Target, a ketosteroid isomerase-related protein from the Terrabacteria group: MTKNQEFFQKVNEAFASGDVDFLMENLAEDIQWEMVGNQKIQGKESVMEMLEPMRGVTLKDYVTNNIITHGNVAVIEGKMTVPDDGKDKTYAFCDIYKLHKFKNGKIKELTAFLIEVDEA

Starting binder, a nanobody: QVQLVESGGGLVQAGGSLRLSCAASGLTSGIGADAWFRRAPGKEREFVAAIMIALFILYYADSVKGRFTISRDHAKNTVSLQMNSLRPEDTAVYYCAAMKKSDFEDLRRPDGYDYWGQGTRVTVSA

Here is the predicted structure of the unmutated complex.
Amino acid sequence: MTKNQEFFQKVNEAFASGDVDFLMENLAEDIQWEMVGNQKIQGKESVMEMLEPMRGVTLKDYVTNNIITHGNVAVIEGKMTVPDDGKDKTYAFCDIYKLHKFKNGKIKELTAFLIEVDEA
Amino acid sequence: QVQLVESGGGLVQAGGSLRLSCAASGLTSGIGADAWFRRAPGKEREFVAAIMIALFILYYADSVKGRFTISRDHAKNTVSLQMNSLRPEDTAVYYCAAMKKSDFEDLRRPDGYDYWGQGTRVTVSA
């Protein structure tokens, strides 16, 4: 496993467990976080404000299918399930990361796709 | 410490559209979810829509799904409710609410929300 694949494995684990300190420590100052179809969030402080309520929130059935890395770019795709009024909602995600540099980089861009899918 | 102010209510004909807005001010860091609830005369408050901010997950009551759209402008700390294809049964006082922290189990429940606006009236005439 490459260094960047190890890093994105940790990013993935941090999202799943609500380890917001790990996520916040690895943001570039000029990060742009786009939730496609919804909103762009610009700057480290704004992203940190968005992440803080997630502290300690554990996502159930958070499954990563692929972590694909090439240079300073990575894609993490998978599925997650959240509870909704006694029932679960399943979402597919495909998140595209760009680091500000190839080696020991911080997250400079995140483009997140989130689509609700039906469970059989 | 958080103040929520709704606007955009009014009188509209059935089949029409209306857009509600809710502006948040004060110490807004740490808000994990925003929601709209409504209360019709003689009825209890009911859930309309919610957004879990960090994951941008949207929730809707079955009665409004496909007709109402919740959205949020992070830079302005505003949440909006676009209401299309309005029906007389949508007549109510609409309240925005905000939840500290993210709690998936409580998003549809009034008890889960820490801050409330004073409400804006929507009247849908036949």
């Amino acid at each position: 496993m490459t260094k960047n694949q190890e890093f994105f494995q940790k990013v993935n684990e941090a999202f799943a467990s609500g380890d917001v300190d790990f996520l916040m420590e690895n943001l570039a100052e000029d990060i742009q976080w786009e939730m496609v179809g919804n909103q762009k969030i610009q700057g480290k402080e704004s992203v940190m404000e968005m992440l803080e309520p997630m502290r300690g929130v554990t996502l159930k059935d958070y499954v990563t299918n692929n972590i694909i890395t090439h240079g300073n770019v990575a894609v993490i795709e998978g599925k997650m399930t959240v509870p909704d009024d006694g029932k679960d909602k399943t979402y597919a995600f495909c998140d595209i990361y760009k680091l500000h540099k190839f080696k020991n980089g911080k997250i400079k861009e995140l483009t997140a796709f989130l689509i609700e899918v039906d469970e059989a | 410490q958080v103040q929520l102010v709704e606007s955009g209510g009014g009188l509209v004909q059935a089949g029409g559209s209306l857009r509600l807005s809710c502006a948040a001010s004060g110490l807004t860091s740490g808000i994990g979810a925003d929601a709209w609830f409504r209360r019709a005369p003689g009825k209890e408050r009911e859930f309309v829509a919610a957004i879990m901010i960090a994951l941008f997950i949207l929730y809707y009551a079955d009665s409004v799904k496909g007709r109402f759209t919740i959205s949020r402008d992070h830079a302005k700390n505003t949440v909006s409710l676009q209401m299309n294809s309005l029906r007389p049964e949508d007549t109510a006082v609409y309240y925005c609410a905000a939840m500290k922290k993210s709690d998936f189990e409580d998003l549809r429940r009034p008890d889960g929300y820490d801050y409330w606006g004073q409400g804006t009236r929507v009247t849908v005439s036949a």

The site combines nonpolar target residues, including Met54, Leu59, Met80, Val82 and Leu114, with an acidic stretch at Asp84 and Asp85. The binder meets it mainly through its CDR2 and CDR3 loops. Numbering runs sequentially along each chain, without an antibody scheme. Every structure and effect on binding described here is computed, not measured.

## Candidate 1

Problem: Binder Leu55, in CDR2, rests against target Met54, Leu59 and Met80. What does the substitution L55Y do?

Solution: The calculation has no real preference, so the start remains the running best. Tyrosine keeps target Met54 and Leu59 but loses Met80, suggesting that a ring fits without adding anything.

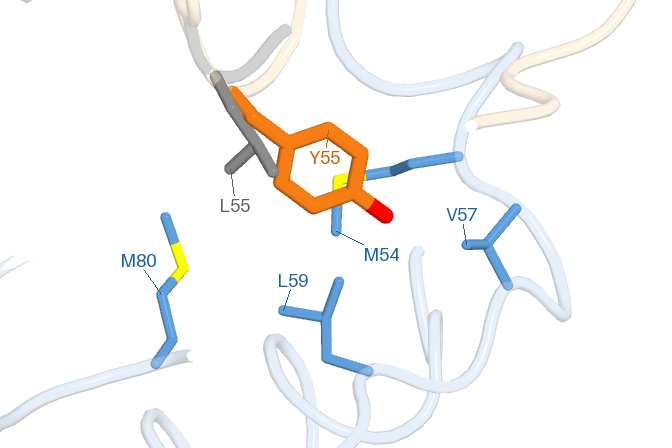
L55Y, with the old side chain gray, the new one orange, and target Met54, Val57, Leu59 and Met80 blue. Each close-up shows one of several predicted models, with close polar atoms joined by dashes; some don't hold up in repeat predictions, and the text doesn't count them.

## Candidate 2

Problem: In CDR3, binder Ser102 only grazes target Pro53, Met54 and Val57. How does S102D fare?

Solution: It is strongly disfavored by the calculation. Aspartate finds no stable partner, and binder Phe104 loses target Val82, although binder Phe56 and Lys101 gain contacts. A charge is probably costly beside this nonpolar patch.

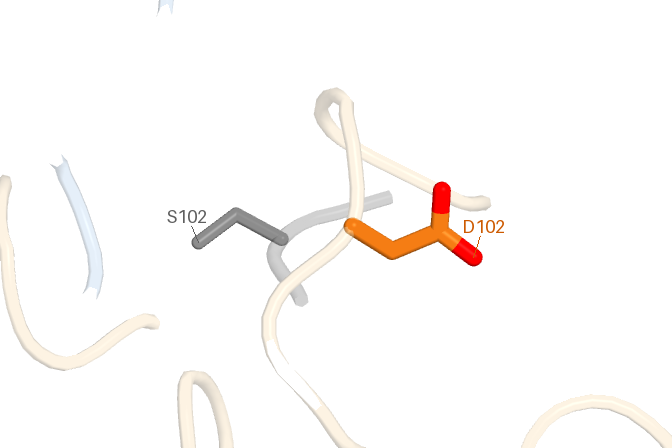
S102D, with the old binder laid onto the new pose and no target residue close enough to draw.

## Candidate 3

Problem: Binder Tyr59 leans on target Asp84, while binder Arg108 forms a salt bridge with Asp84 and touches Asp85. What follows from Y59S with R108Q?

Solution: The calculation disfavors the pair. Both new residues hydrogen-bond to target Asp84, and the glutamine lies against Asp84 and Asp85. These contacts may not repay the lost charge pairing and ring packing, though the two losses cannot be separated.

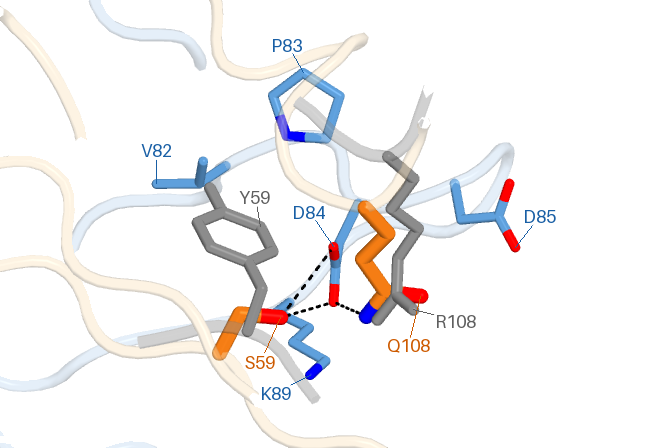
Y59S and R108Q beside target Val82, Pro83, Asp84, Asp85 and Lys89.

## Candidate 4

Problem: Binder Phe56 sits against target Met35 and Asn38, and binder Ser102 skims Pro53, Met54 and Val57. What happens with F56G and S102T?

Solution: This candidate is favored and becomes the running best. The binder's Gly56 backbone hydrogen-bonds to target Asn38. Binder Thr102 meets target Met54 and bonds to the Pro53 backbone through both its backbone and its side chain. Binder His74 and Glu105 also gain hydrogen bonds, to target Gln39 and Gly86 respectively. Glycine's flexibility and threonine's extra methyl may help the loops settle, but neither can be credited alone.

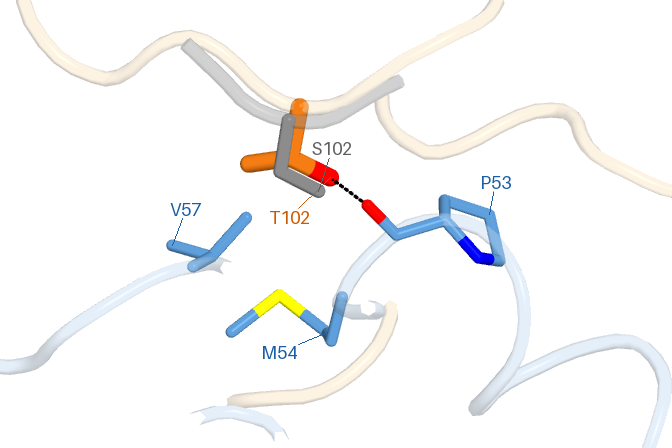
S102T beside target Pro53, Met54 and Val57.

## Candidate 5

Problem: Binder Ile57 nestles among target Val82, Tyr91 and Leu114. How does I57W compare with the running best?

Solution: The calculation disfavors it by a wide margin. Tryptophan keeps those partners and adds target Leu59 and Met80, but the hydrogen bonds from binder Thr102 to target Pro53 and from binder His74 to target Gln39 disappear. The large ring probably shifts the binder, at a cost that new CDR2 contacts do not cover.

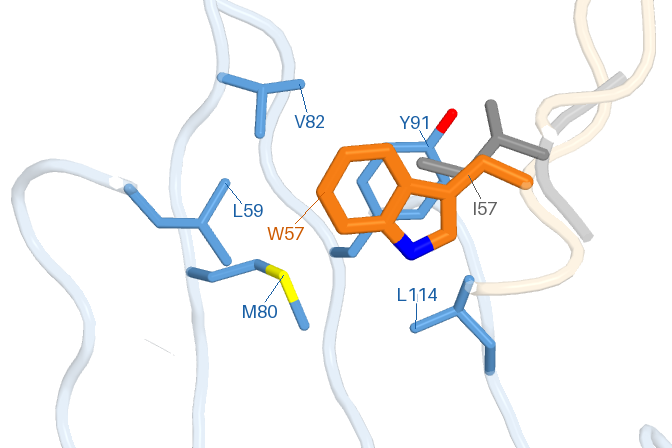
I57W among target Leu59, Met80, Val82, Tyr91 and Leu114.

## Candidate 6

Problem: Binder Leu55 now contacts target Met80, and binder Ile57 contacts Val82, Tyr91 and Leu114. What do L55V and I57M do together?

Solution: They are disfavored. Methionine retains isoleucine's partners and reaches target Met80, while valine only brushes Met35, Met54, Met80 and Leu114. Valine may be too short, although the more flexible methionine could also carry a cost.

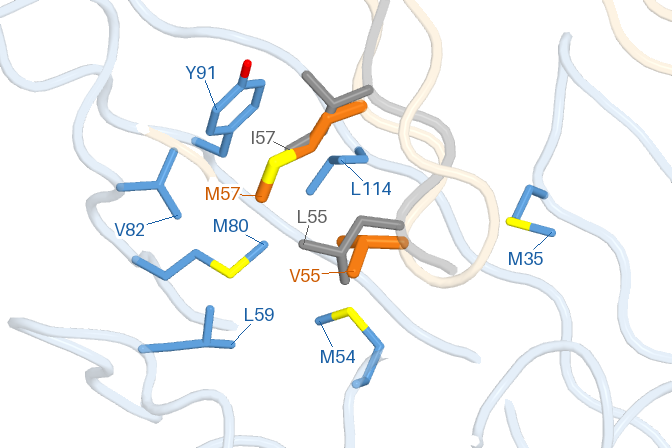
L55V and I57M with target Met35, Met54, Leu59, Met80, Val82, Tyr91 and Leu114.

## Candidate 7

Problem: Binder Ile53 lightly touches target Met35, Gln39 and Met50, while binder Thr102 bonds to Pro53 and rests on Met54. What comes of I53F with T102V?

Solution: The calculation rates the pair about level with the running best, which stays. Phenylalanine settles against target Met35, Ile41 and Met50. Valine keeps the backbone bond and lies against target Pro53 and Met54. Threonine's hydroxyl may be dispensable, unless gains elsewhere mask its loss.

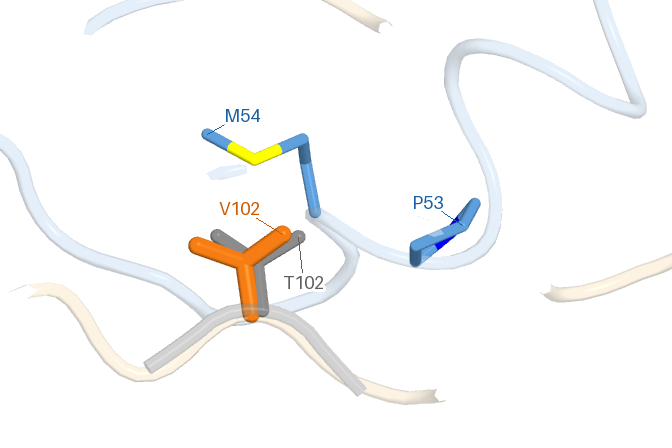
T102V beside target Pro53 and Met54.

## Candidate 8

Problem: Binder Phe104 spans target Met54, Val57, Leu59, Val82 and Pro83. What is the effect of F104N?

Solution: The substitution is disfavored by the calculation. Asparagine scarcely reaches target Thr58, Lys60 and Pro83, and binder Thr102 loses its bonds to target Pro53. Binder Asp106 gains hydrogen bonds but approaches the like-charged target Asp84. A small polar group apparently cannot replace the ring on this hydrophobic surface.

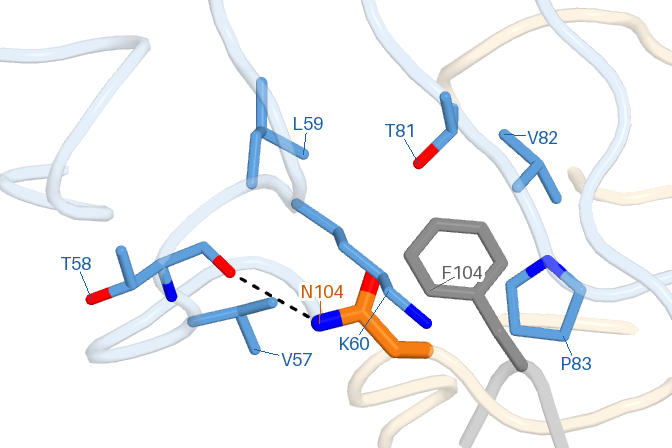
F104N with target Val57, Thr58, Leu59, Lys60, Val82 and Pro83.

## Candidate 9

Problem: Binder Lys100 just grazes target Pro53, and binder Phe104 covers the patch around Met54 and Val82. How do K100F and F104Y fare?

Solution: The calculation disfavors them. Binder Phe100 remains peripheral, Tyr104 keeps the patch except for target Met54, and binder Thr102 loses both Met54 and its side-chain bond to Pro53. The added hydroxyl may unsettle CDR3, but its effect is not isolated.

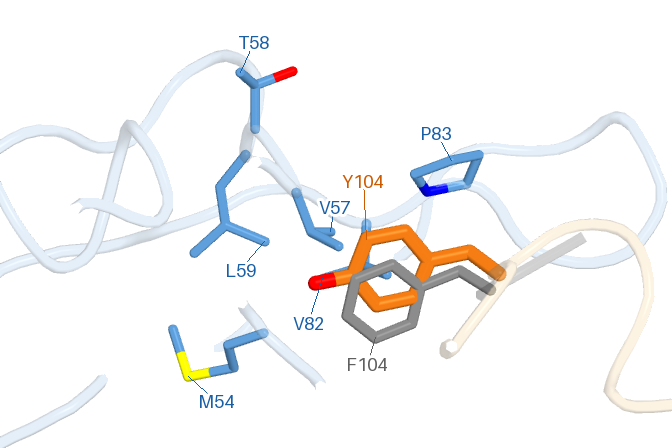
F104Y with target Met54, Val57, Thr58, Leu59, Val82 and Pro83.

## Candidate 10

Problem: Binder Lys100 has only that glancing contact with target Pro53. What does K100V do?

Solution: Favored by the calculation, it joins the running best. Valine hardly touches target Pro53 either, while binder Ser29 loses target Glu49 and binder Glu105 loses its bond to target Gly86. The contacts do not explain the gain.

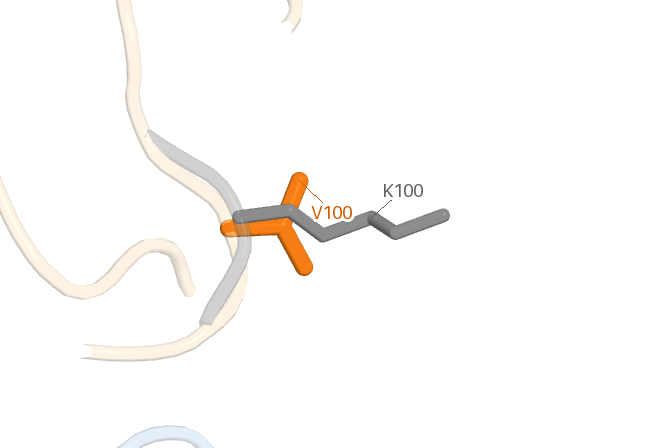
K100V, with no target residue near enough to draw.

## Candidate 11

Problem: In CDR1, binder Ile31 brushes target Pro53. How does I31M compare?

Solution: It is neither favored nor disfavored, and isoleucine stays. Methionine makes the same faint contact, so this position probably contributes little to the interface.

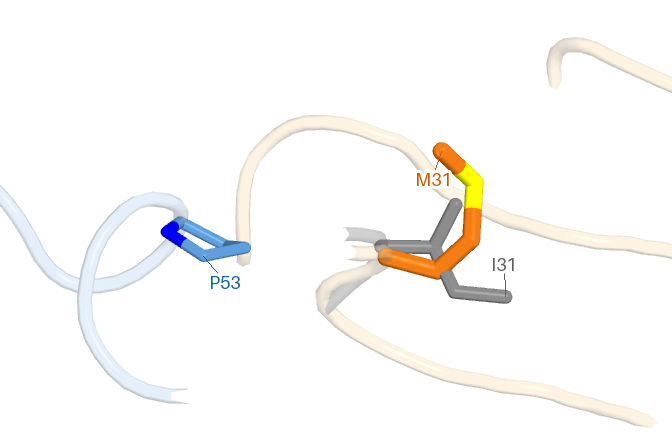
I31M beside target Pro53.

## Candidate 12

Problem: Binder Ala54 lies against target Met54. What happens with A54Y?

Solution: The calculation disfavors the substitution. Tyrosine keeps target Met54 and extends to Phe15, Trp33 and Leu51. Crowding, or burial of its hydroxyl without a partner, may outweigh the added packing.

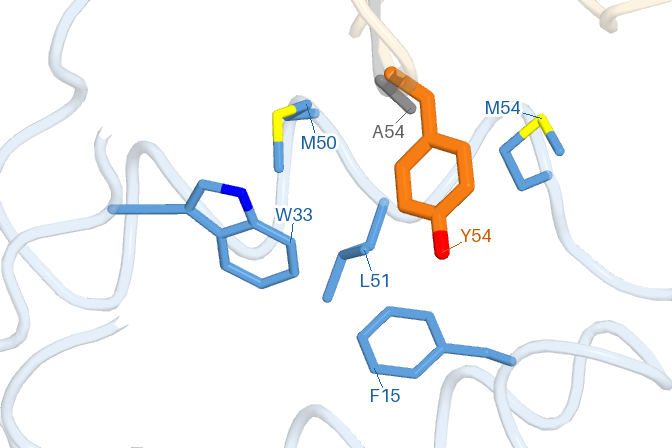
A54Y among target Phe15, Trp33, Met50, Leu51 and Met54.

## Candidate 13

Problem: Binder Gly32 skims target Pro53, and binder Leu55 rests on Met80. What follows from G32A with L55P?

Solution: This candidate is disfavored. Alanine meets target Pro53 and proline meets Met80 and Leu114, but binder Thr102 loses its backbone bond to Pro53, and binder Met52 and Thr102 both leave target Met54. Either substitution could restrict a loop's backbone in an unhelpful way.

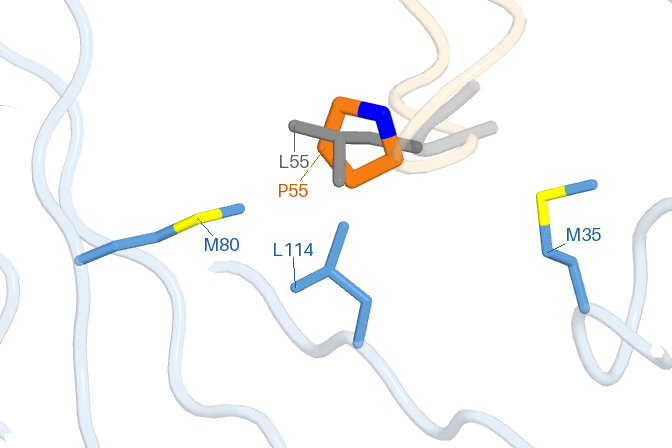
L55P beside target Met35, Met80 and Leu114.

## Candidate 14

Problem: Binder Met52 presses against target Met54. What is the effect of M52Q?

Solution: The calculation favors it, making it the running best. Glutamine only grazes target Met54, and binder Thr102 loses its side-chain bond to target Pro53. Nothing in these contacts accounts for the improvement.

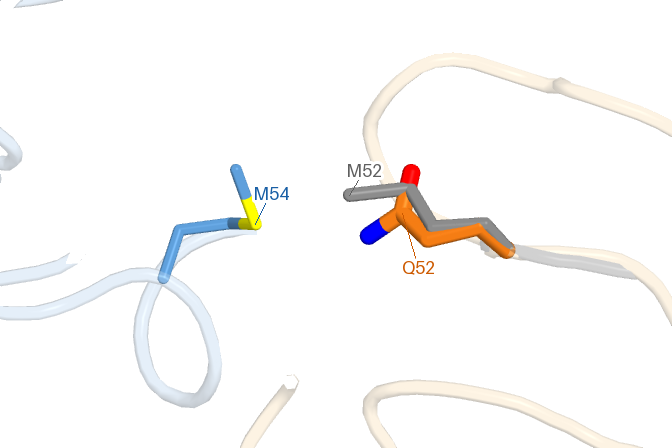
M52Q beside target Met54.

## Candidate 15

Problem: Binder Lys101 lightly touches target Pro53, Arg55 and Val57, while binder Phe104 occupies its nonpolar patch. How do K101Y and F104W fare?

Solution: Together they are disfavored. Tyrosine hydrogen-bonds to target Glu52 and lies against it and Pro53. Tryptophan keeps phenylalanine's partners and bonds to the target's Thr58 backbone, but binder Gly56 loses its bond to target Asn38. Extra bulk at either position may displace CDR2.

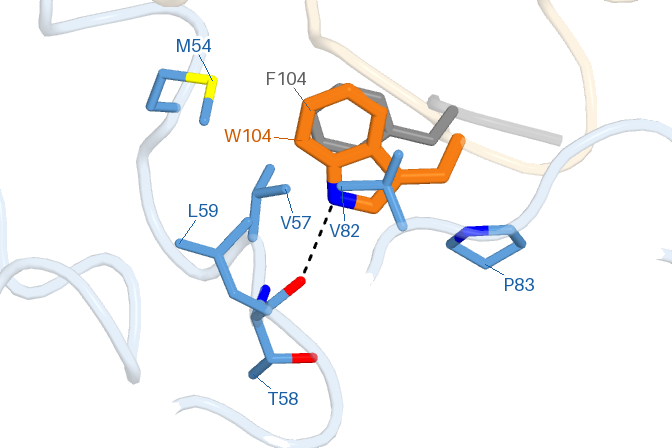
F104W with target Met54, Val57, Thr58, Leu59, Val82 and Pro83.

## The overall best

Candidate 14, carrying M52Q, F56G, K100V and S102T, is strongly favored over the start, and its interface is predicted with confidence.

Its sequence: QVQLVESGGGLVQAGGSLRLSCAASGLTSGIGADAWFRRAPGKEREFVAAIQIALGILYYADSVKGRFTISRDHAKNTVSLQMNSLRPEDTAVYYCAAMVKTDFEDLRRPDGYDYWGQGTRVTVSA

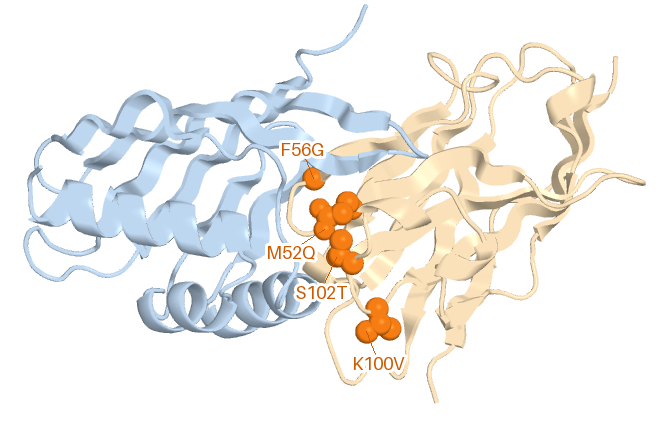
The whole final complex, with the target pale blue, the binder pale orange and side chains that differ from the start as orange spheres.

## What this target wants

The predictions favor nonpolar side chains of fitting size at the center of the interface: small binder Ala54 on target Met54, binder Leu55 on target Met80, binder Ile57 on target Tyr91 and Leu114, and binder Phe104 across target Met54, Val57, Leu59, Val82 and Pro83. Tyrosine is tolerated at binder position 55.

Around this center, they favor binder Gly56 and Thr102, introduced as a pair, whose backbones bond to target Asn38 and Pro53. They also favor keeping binder Tyr59 and the positive Arg108 against target Asp84. Binder Gln52 and Val100 are preferred for reasons the contacts leave open.

The predictions argue against a negative charge at binder position 102, a small polar residue at 104, and large rings at 54 or 57. Touching more of this target does not by itself improve predicted binding, and several disfavored candidates add packing while giving up a backbone hydrogen bond to target Asn38 or Pro53.